Fitting a nanobody around a proline

A proline sits in the middle of this binding site, near the end of a helix, offering a nonpolar ring and a backbone oxygen to a partner. Around it lie leucines, an isoleucine, two lysines and a glutamate. The target is a DUF3168 domain-containing protein from Priestia, possibly just one domain of it, and the binder is a nanobody.

Target sequence: MSIYSVVMSTLKPLGIPTFPITKRGNHETYITFFLYDDTAAFIADDKEQKTAYYVQVDVWTKDALVFTELYEKVRQTLIGAGFGRGRPSPDLYEEDTQIYHKGLRFYYVLKQ

Starting nanobody: QVQLVESGGGLVQPGGSLRLSCAASGFTFSDYAMNWYRQVPGQGLEWVTSIDSGGDIFYADSVKGRFTVSRDNPKSTVSLQMNSLKPEDTGVYYCMAITYYRRLREHWGQGTQVTVSS

Co-folded model of the target and the binder:
């Protein structure tokens, strides 16, 4: 199971177009995600090798009214699926396209 | 009043088929993504499949190739055709509707029991 597969299956129930790295097509509301840091391999106490993946999930929408509810739902959904919170990311607004944008950072641990 | 009502559950032998239906009322159905979840005994809630407002379809790996989801917007229904059923498919199946149009709204049905046993 890849980290990309884990992210996709976690977010699909939200019914929001979700893309690795960059969106495809013309959407007013969508999600993108990418690995924002190097992976970290480590040995657990049971000597099982595990890998931590650092994932940034970006929420994009032209709808100011739904923006806060949307990224909070995305955050809750990922936390509920076993993602840990990562470092805070900056909030952004894209003036050229007039789209609200929130980056959310997480980590997820997979067994090797 | 908002309602989601699942039906079509029952007892079926391994290898058999069932068709679940979810009837929706009280909201603009075409604005919502529709989901099927299941509650498996001894486990948490598991996502099964989604069909979004645009008709794009997604499946959990465990059901791909065996389950088919569809929606009928004029009738405000979503259906789940379940083929090649296995004992591990046993559980309570819930219909869930979610939209982000104008604001985030989420609605859940009460569930229908599916039992796969010989």
């Amino acid at each position: 199971m890849s980290i990309y597969s884990v992210v996709m299956s976690t977010l699909k129930p939200l019914g929001i177009p979700t893309f690795p790295i960059t969106k495809r097509g013309n959407h007013e509301t969508y999600i993108t995600f990418f690995l924002y840091d190097d992976t970290a391999a480590f040995i657990a106490d049971d000597k099982e090798q595990k890998t931590a993946y650092y994932v940034q999930v970006d929420v994009w929408t032209k709808d100011a009214l739904v923006f806060t509810e949307l990224y909070e739902k995305v955050r809750q959904t990922l936390i509920g699926a076993g993602f840990g919170r990562g470092r805070p990311s900056p909030d952004l607004y894209e003036e050229d396209t007039q789209i609200y944008h929130k980056g959310l950072r997480f980590y997820y641990v997979l067994k090797q | 009043q908002v309602q989601l009502v699942e039906s079509g559950g029952g007892l079926v032998q391994p290898g058999g088929s069932l068709r679940l239906s979810c009837a929706a009322s009280g909201f603009t159905f075409s604005d919502y993504a529709m989901n099927w979840y299941r509650q498996v005994p001894g486990q948490g809630l598991e996502w099964v499949t989604s069909i979004d407002s645009g008709g794009d379809i997604f499946y959990a790996d465990s059901v791909k190739g065996r389950f088919t989801v569809s929606r009928d917007n004029p009738k405000s229904t979503v259906s789940l055709q379940m083929n090649s059923l296995k004992p591990e498919d046993t559980g309570v199946y819930y219909c869930m509707a979610i939209t982000y149009y104008r604001r985030l709204r989420e609605h859940w049905g009460q569930g229908t029991q599916v039992t796969v046993s010989s």

Nobody has measured binding here: every structure and outcome comes from a computer prediction. Residues are numbered sequentially along each chain, not by an antibody scheme. Each trial edits the nanobody's parent sequence, meaning the best design so far, and is compared with it.

What does A33→P do in CDR1, where the alanine only grazes target G15? Prediction: the variant binds much worse, and the model cannot place it reliably. Proline restricts the backbone and removes an amide hydrogen, which may distort the loop.

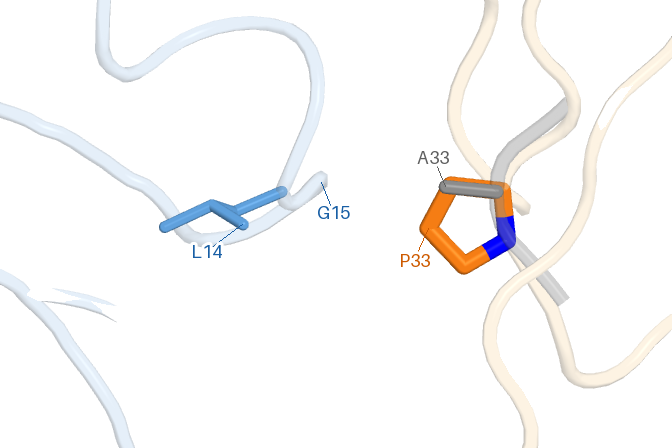
A33→P overlaid on the parent's pose near target L14 and G15, with the old side chain gray, the new one orange and target residues blue. In every panel, a dashed line is a polar contact in that particular model; a bond that most other predictions lack is treated as absent in the text.

How does S50→K fare in CDR2, where the serine lightly brushes target K12 and P13? Prediction: it is expected to hurt badly. No dependable complex emerges, perhaps because a long, positive side chain crowds the site and repels target K12.

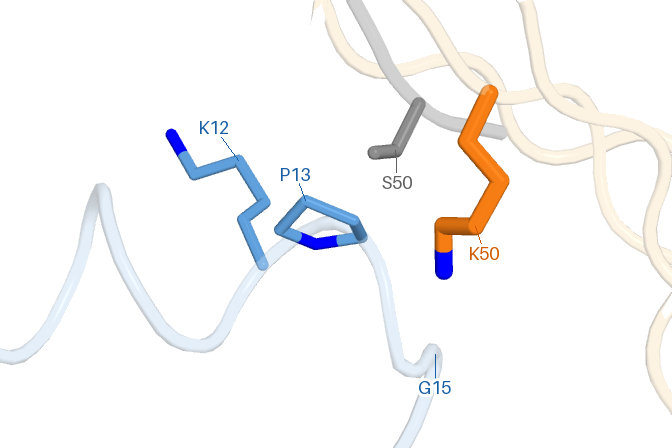
S50→K beside target K12, P13 and G15.

What about S50→A together with Y100→L? The serine is barely in contact, while Y100 in CDR3 rests against target I16 and T29. Prediction: the pair binds far worse, with no trustworthy pose. Losing the aromatic ring could matter, but the two edits cannot be separated.

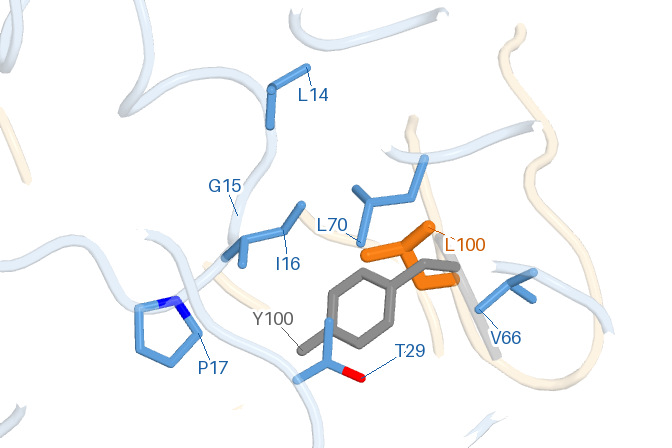
Y100→L near target L14, I16, T29 and L70.

What happens with R103→Y, at a CDR3 arginine that forms a salt bridge with target E69? Prediction: binding is worse, and the nanobody's position becomes uncertain. A bulky tyrosine may fit this spot poorly.

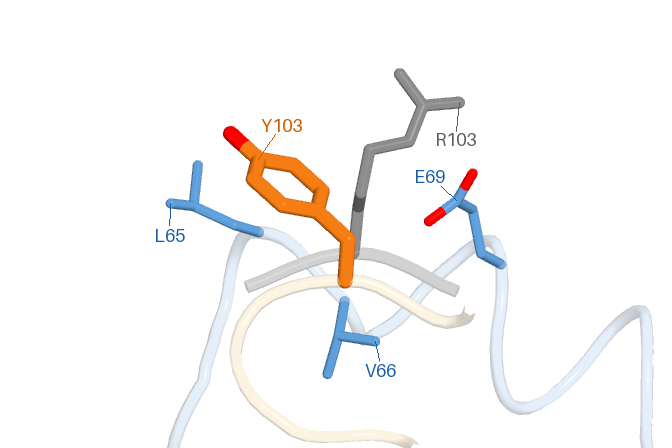
R103→Y beside target L65, V66 and E69.

Next door, how does L104→R play out? The leucine lies against target E69 and K73, and its backbone hydrogen-bonds to E69. Prediction: the edit is expected to hurt severely, leaving no reliable pose. Arginine could pair with the glutamate, but it also brings positive charge near the lysine and probably gives up a close nonpolar fit.

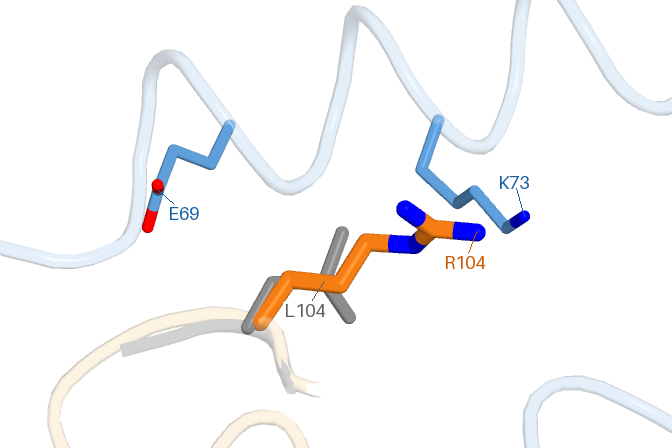
L104→R overlaid on the parent's pose beside target E69 and K73.

What comes of Y100→W, which enlarges the ring touching target I16 and T29? Prediction: this variant binds better and becomes the parent sequence. Tryptophan keeps I16, reaches target V66, E69, L70 and K73, and hydrogen-bonds to the backbone of target L14. Nanobody D61 also gains a hydrogen bond to target S5. The broad ring seems to suit the largely nonpolar patch between the target's helices.

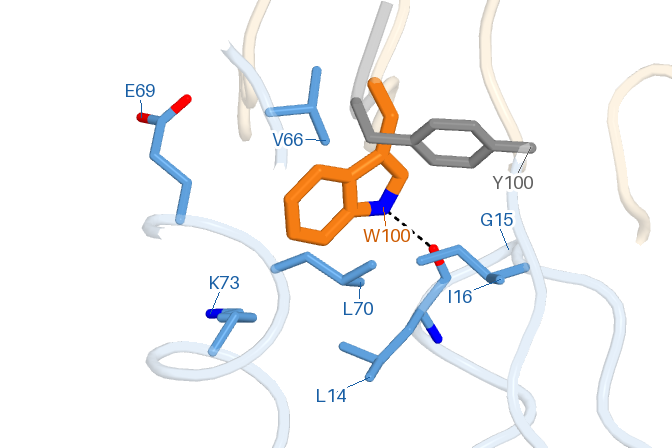
Y100→W among target L14, I16, V66, E69, L70 and K73.

How do N35→I and F58→D work together? N35 in CDR1 touches target P13 and hydrogen-bonds to its backbone, while F58 in CDR2 leans on target K12. Prediction: the combination is expected to hurt. D58 gains a salt bridge to K12, but I35 touches P13 without the hydrogen bond, and W100 loses target V66. The missing bond may outweigh the new charge pair, though neither edit is tested alone.

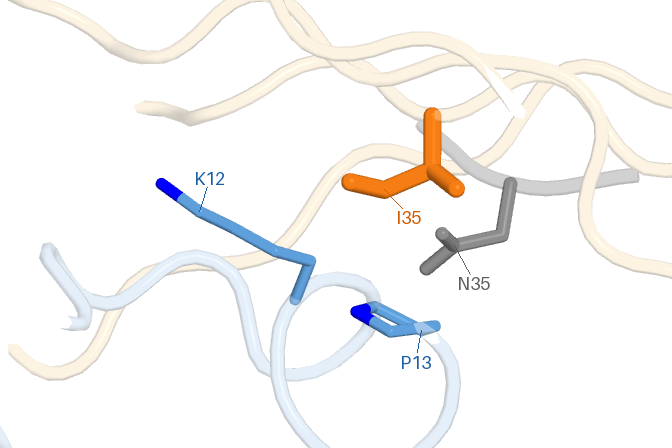
N35→I beside target K12 and P13.

What about W100→Q with E106→D? The tryptophan spans the patch around target I16 and L70, and E106 in CDR3 forms a salt bridge with target K73. Prediction: binding is much worse, with no settled pose. Glutamine offers less nonpolar surface and aspartate has a shorter reach, so either or both could be responsible.

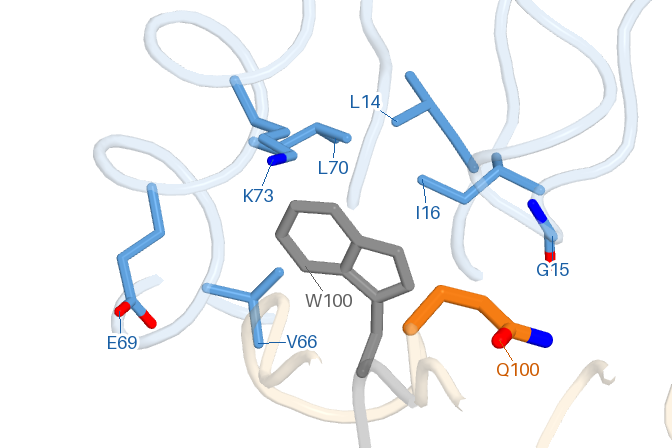
W100→Q overlaid on the parent's pose near target L14, I16, L70 and K73.

What does R103→H do, given that in the current parent the arginine only skims target V66 and E69? Prediction: it is expected to help, and it is carried forward. Histidine makes equally faint contact, and W100 loses its contact with V66, so the contacts do not explain the gain.

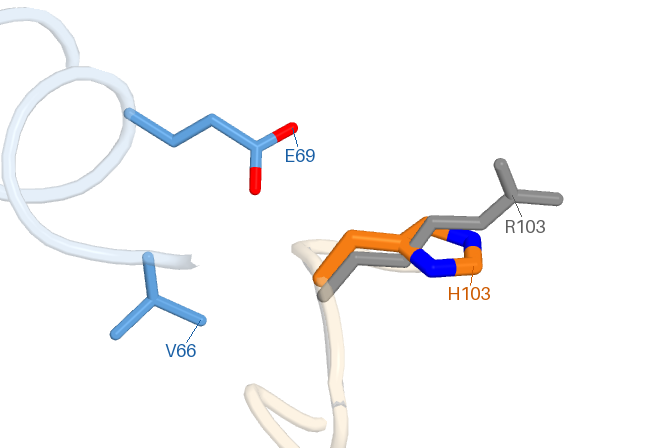
R103→H beside target V66 and E69.

How does I98→T fare, at a CDR3 isoleucine nestled against target L14? Prediction: the variant binds far worse and cannot be positioned with confidence. Threonine keeps the branched shape but is smaller and polar, likely a poor match for leucine.

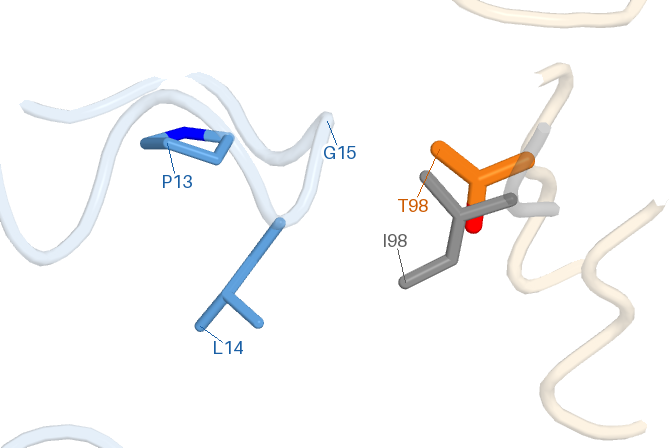
I98→T beside target P13, L14 and G15.

What follows from E106→Y, which replaces the salt-bridge partner of target K73? Prediction: the edit is expected to hurt. Tyrosine finds no lasting contact, and framework Y37 loses target P13, although F58 picks up target M8. The charge pair probably helps hold CDR3 in place.

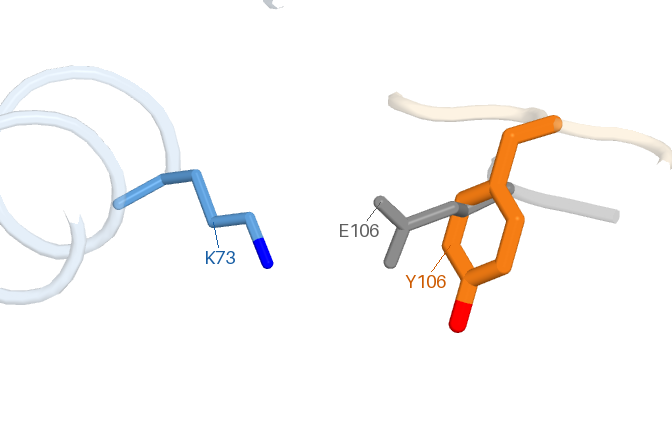
E106→Y near target K73.

What about R102→H, at a CDR3 arginine that just reaches target L65 and V66? Prediction: binding is about the same, and the parent sequence stays. Histidine grazes the same two residues, suggesting that this position contributes little.

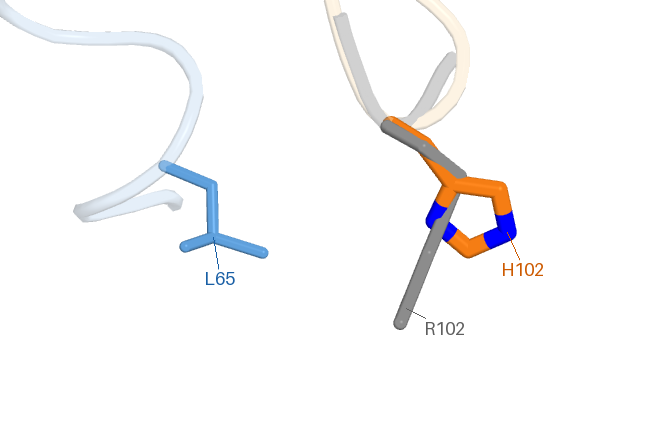
R102→H near target L65.

How does W100→K play out? The tryptophan hydrogen-bonds to the backbone of target L14 and touches target I16, E69, L70 and K73. Prediction: the variant binds much worse, with no credible pose. Even with E69 nearby, a thin, charged chain seems a poor substitute for a ring on this patch.

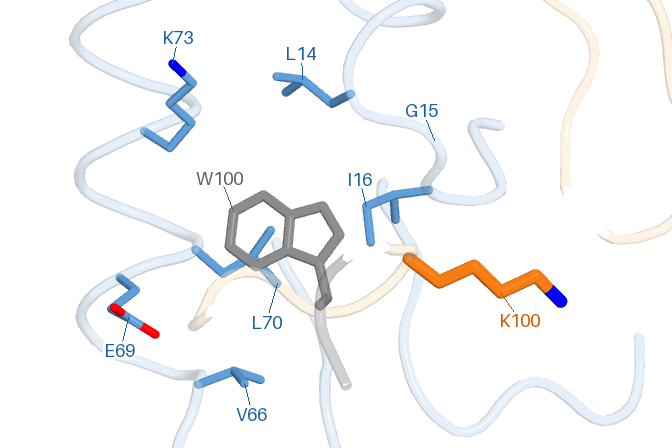
W100→K overlaid on the parent's pose near target I16, E69, L70 and K73.

What does L104→F do, where the leucine now touches target K73 and keeps its backbone bond to target E69? Prediction: it is expected to hurt. Phenylalanine only brushes target V66, E69 and K73, and the backbone bond disappears. Nanobody Y37, D61 and E106 lose their links to target P13, S5 and K73 respectively, while F58 gains target M8. As with arginine, a larger side chain may not fit where leucine does.

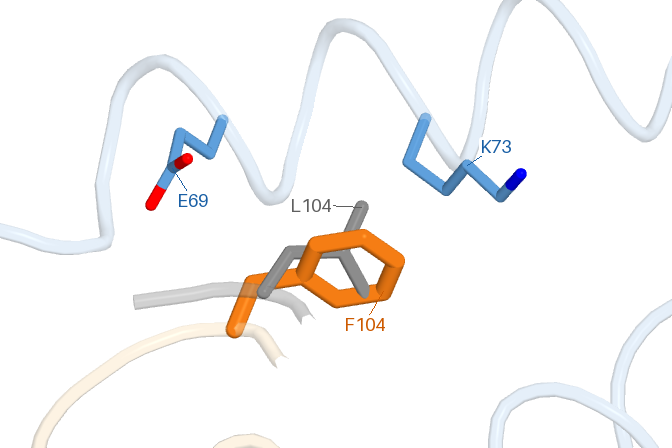
L104→F beside target E69 and K73.

What happens with I98→M, another nonpolar residue in place of the isoleucine on target L14? Prediction: binding is far worse. Methionine still touches L14, so the contacts leave the drop unexplained. Taken with the threonine result, it suggests that both shape and nonpolar character matter here.

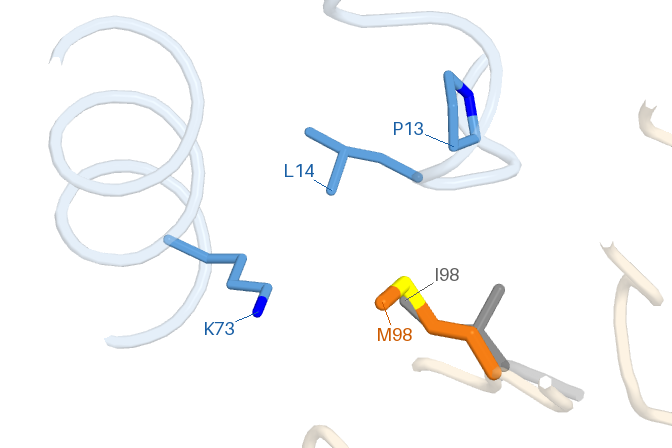
I98→M near target P13, L14 and K73.

How do F58→L and W100→F fare together? F58 rests on target K12, while W100 bonds to the target's L14 backbone and covers I16, E69, L70 and K73. Prediction: the pair binds better and forms the new parent sequence. L58 touches target S9 and K12, and F100, without the hydrogen bond, sits against target L14, I16, V66, L70 and K73. D61 loses target S5, but CDR2 gathers around target K12: S50 touches it, D52 forms a salt bridge, and the D56 backbone adds a hydrogen bond. Both regions may contribute, and neither edit can be credited alone.

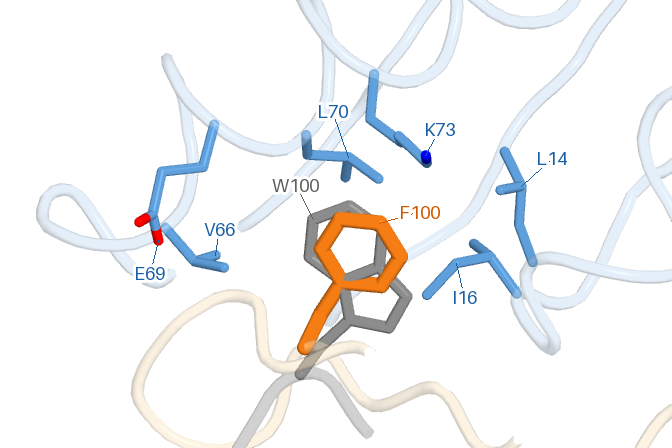
W100→F among target L14, I16, V66, E69, L70 and K73.

What comes of F100→I, replacing the ring that touches target L14, I16, V66, L70 and K73? Prediction: the edit is expected to hurt. Isoleucine reaches only target I16 and T29, as the original tyrosine did. Being nonpolar is apparently not enough to span this patch.

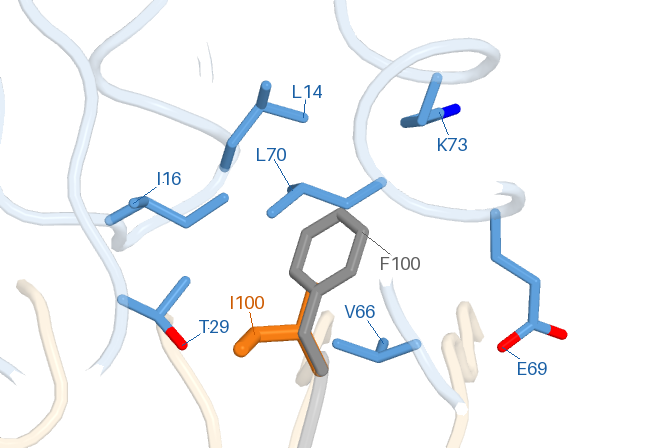
F100→I near target L14, I16, T29, V66 and L70.

What does Y101→R do, at a CDR3 tyrosine with no consistent target contact? Prediction: it makes little difference, and the parent sequence is kept. Arginine finds no steady partner either, which probably explains the tolerance.

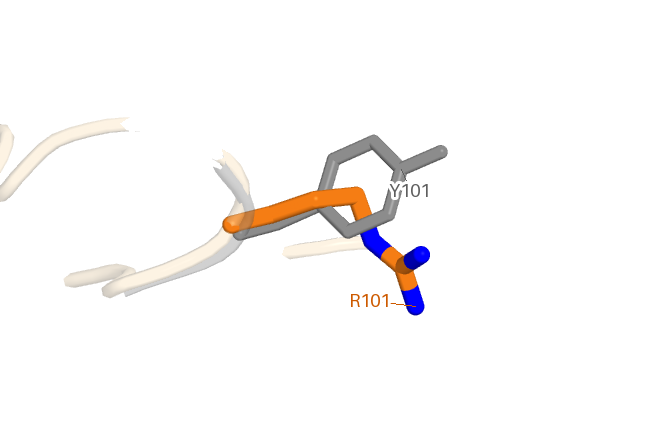
Y101→R, with no target residue close enough to be drawn.

The best design overall differs from the start by F58→L, Y100→F (by way of tryptophan) and R103→H. It is predicted to bind far better, with a confidently modelled interface.

Final nanobody: QVQLVESGGGLVQPGGSLRLSCAASGFTFSDYAMNWYRQVPGQGLEWVTSIDSGGDILYADSVKGRFTVSRDNPKSTVSLQMNSLKPEDTGVYYCMAITFYRHLREHWGQGTQVTVSS

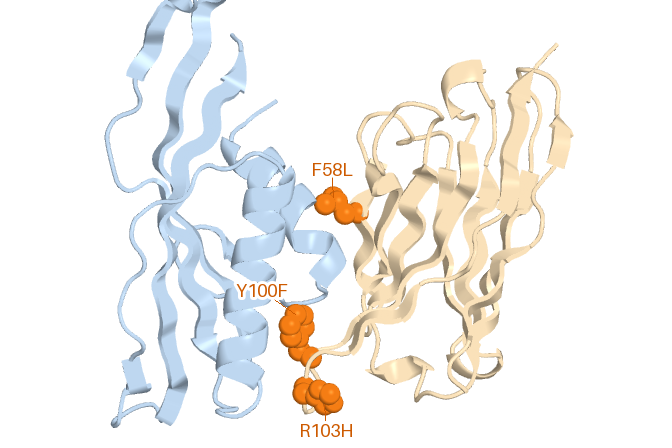
The final complex, with the target pale blue, the nanobody pale orange and the changed side chains as orange spheres.

The predictions favor a binder that surrounds target P13, here with framework Y37 and W47 against its ring and N35 hydrogen-bonding to its backbone. Target K12 is met by a small S50, an acidic D52, the D56 backbone and a nonpolar L58. In CDR3, the predictions favor isoleucine at 98 against target L14, and phenylalanine or tryptophan at 100 across target I16 and L70. Leucine at 104 suits target E69 and K73, with glutamate at 106 supplying the salt bridge to K73. Histidine is preferred at 103 for unclear reasons, while 101 and 102 each tolerate the one change tried.

The changes to avoid, by these predictions, are proline at 33, lysine at 50 or 100, a smaller aliphatic residue at 100, threonine or methionine at 98, tyrosine at 103 or 106, and anything bulkier than leucine at 104.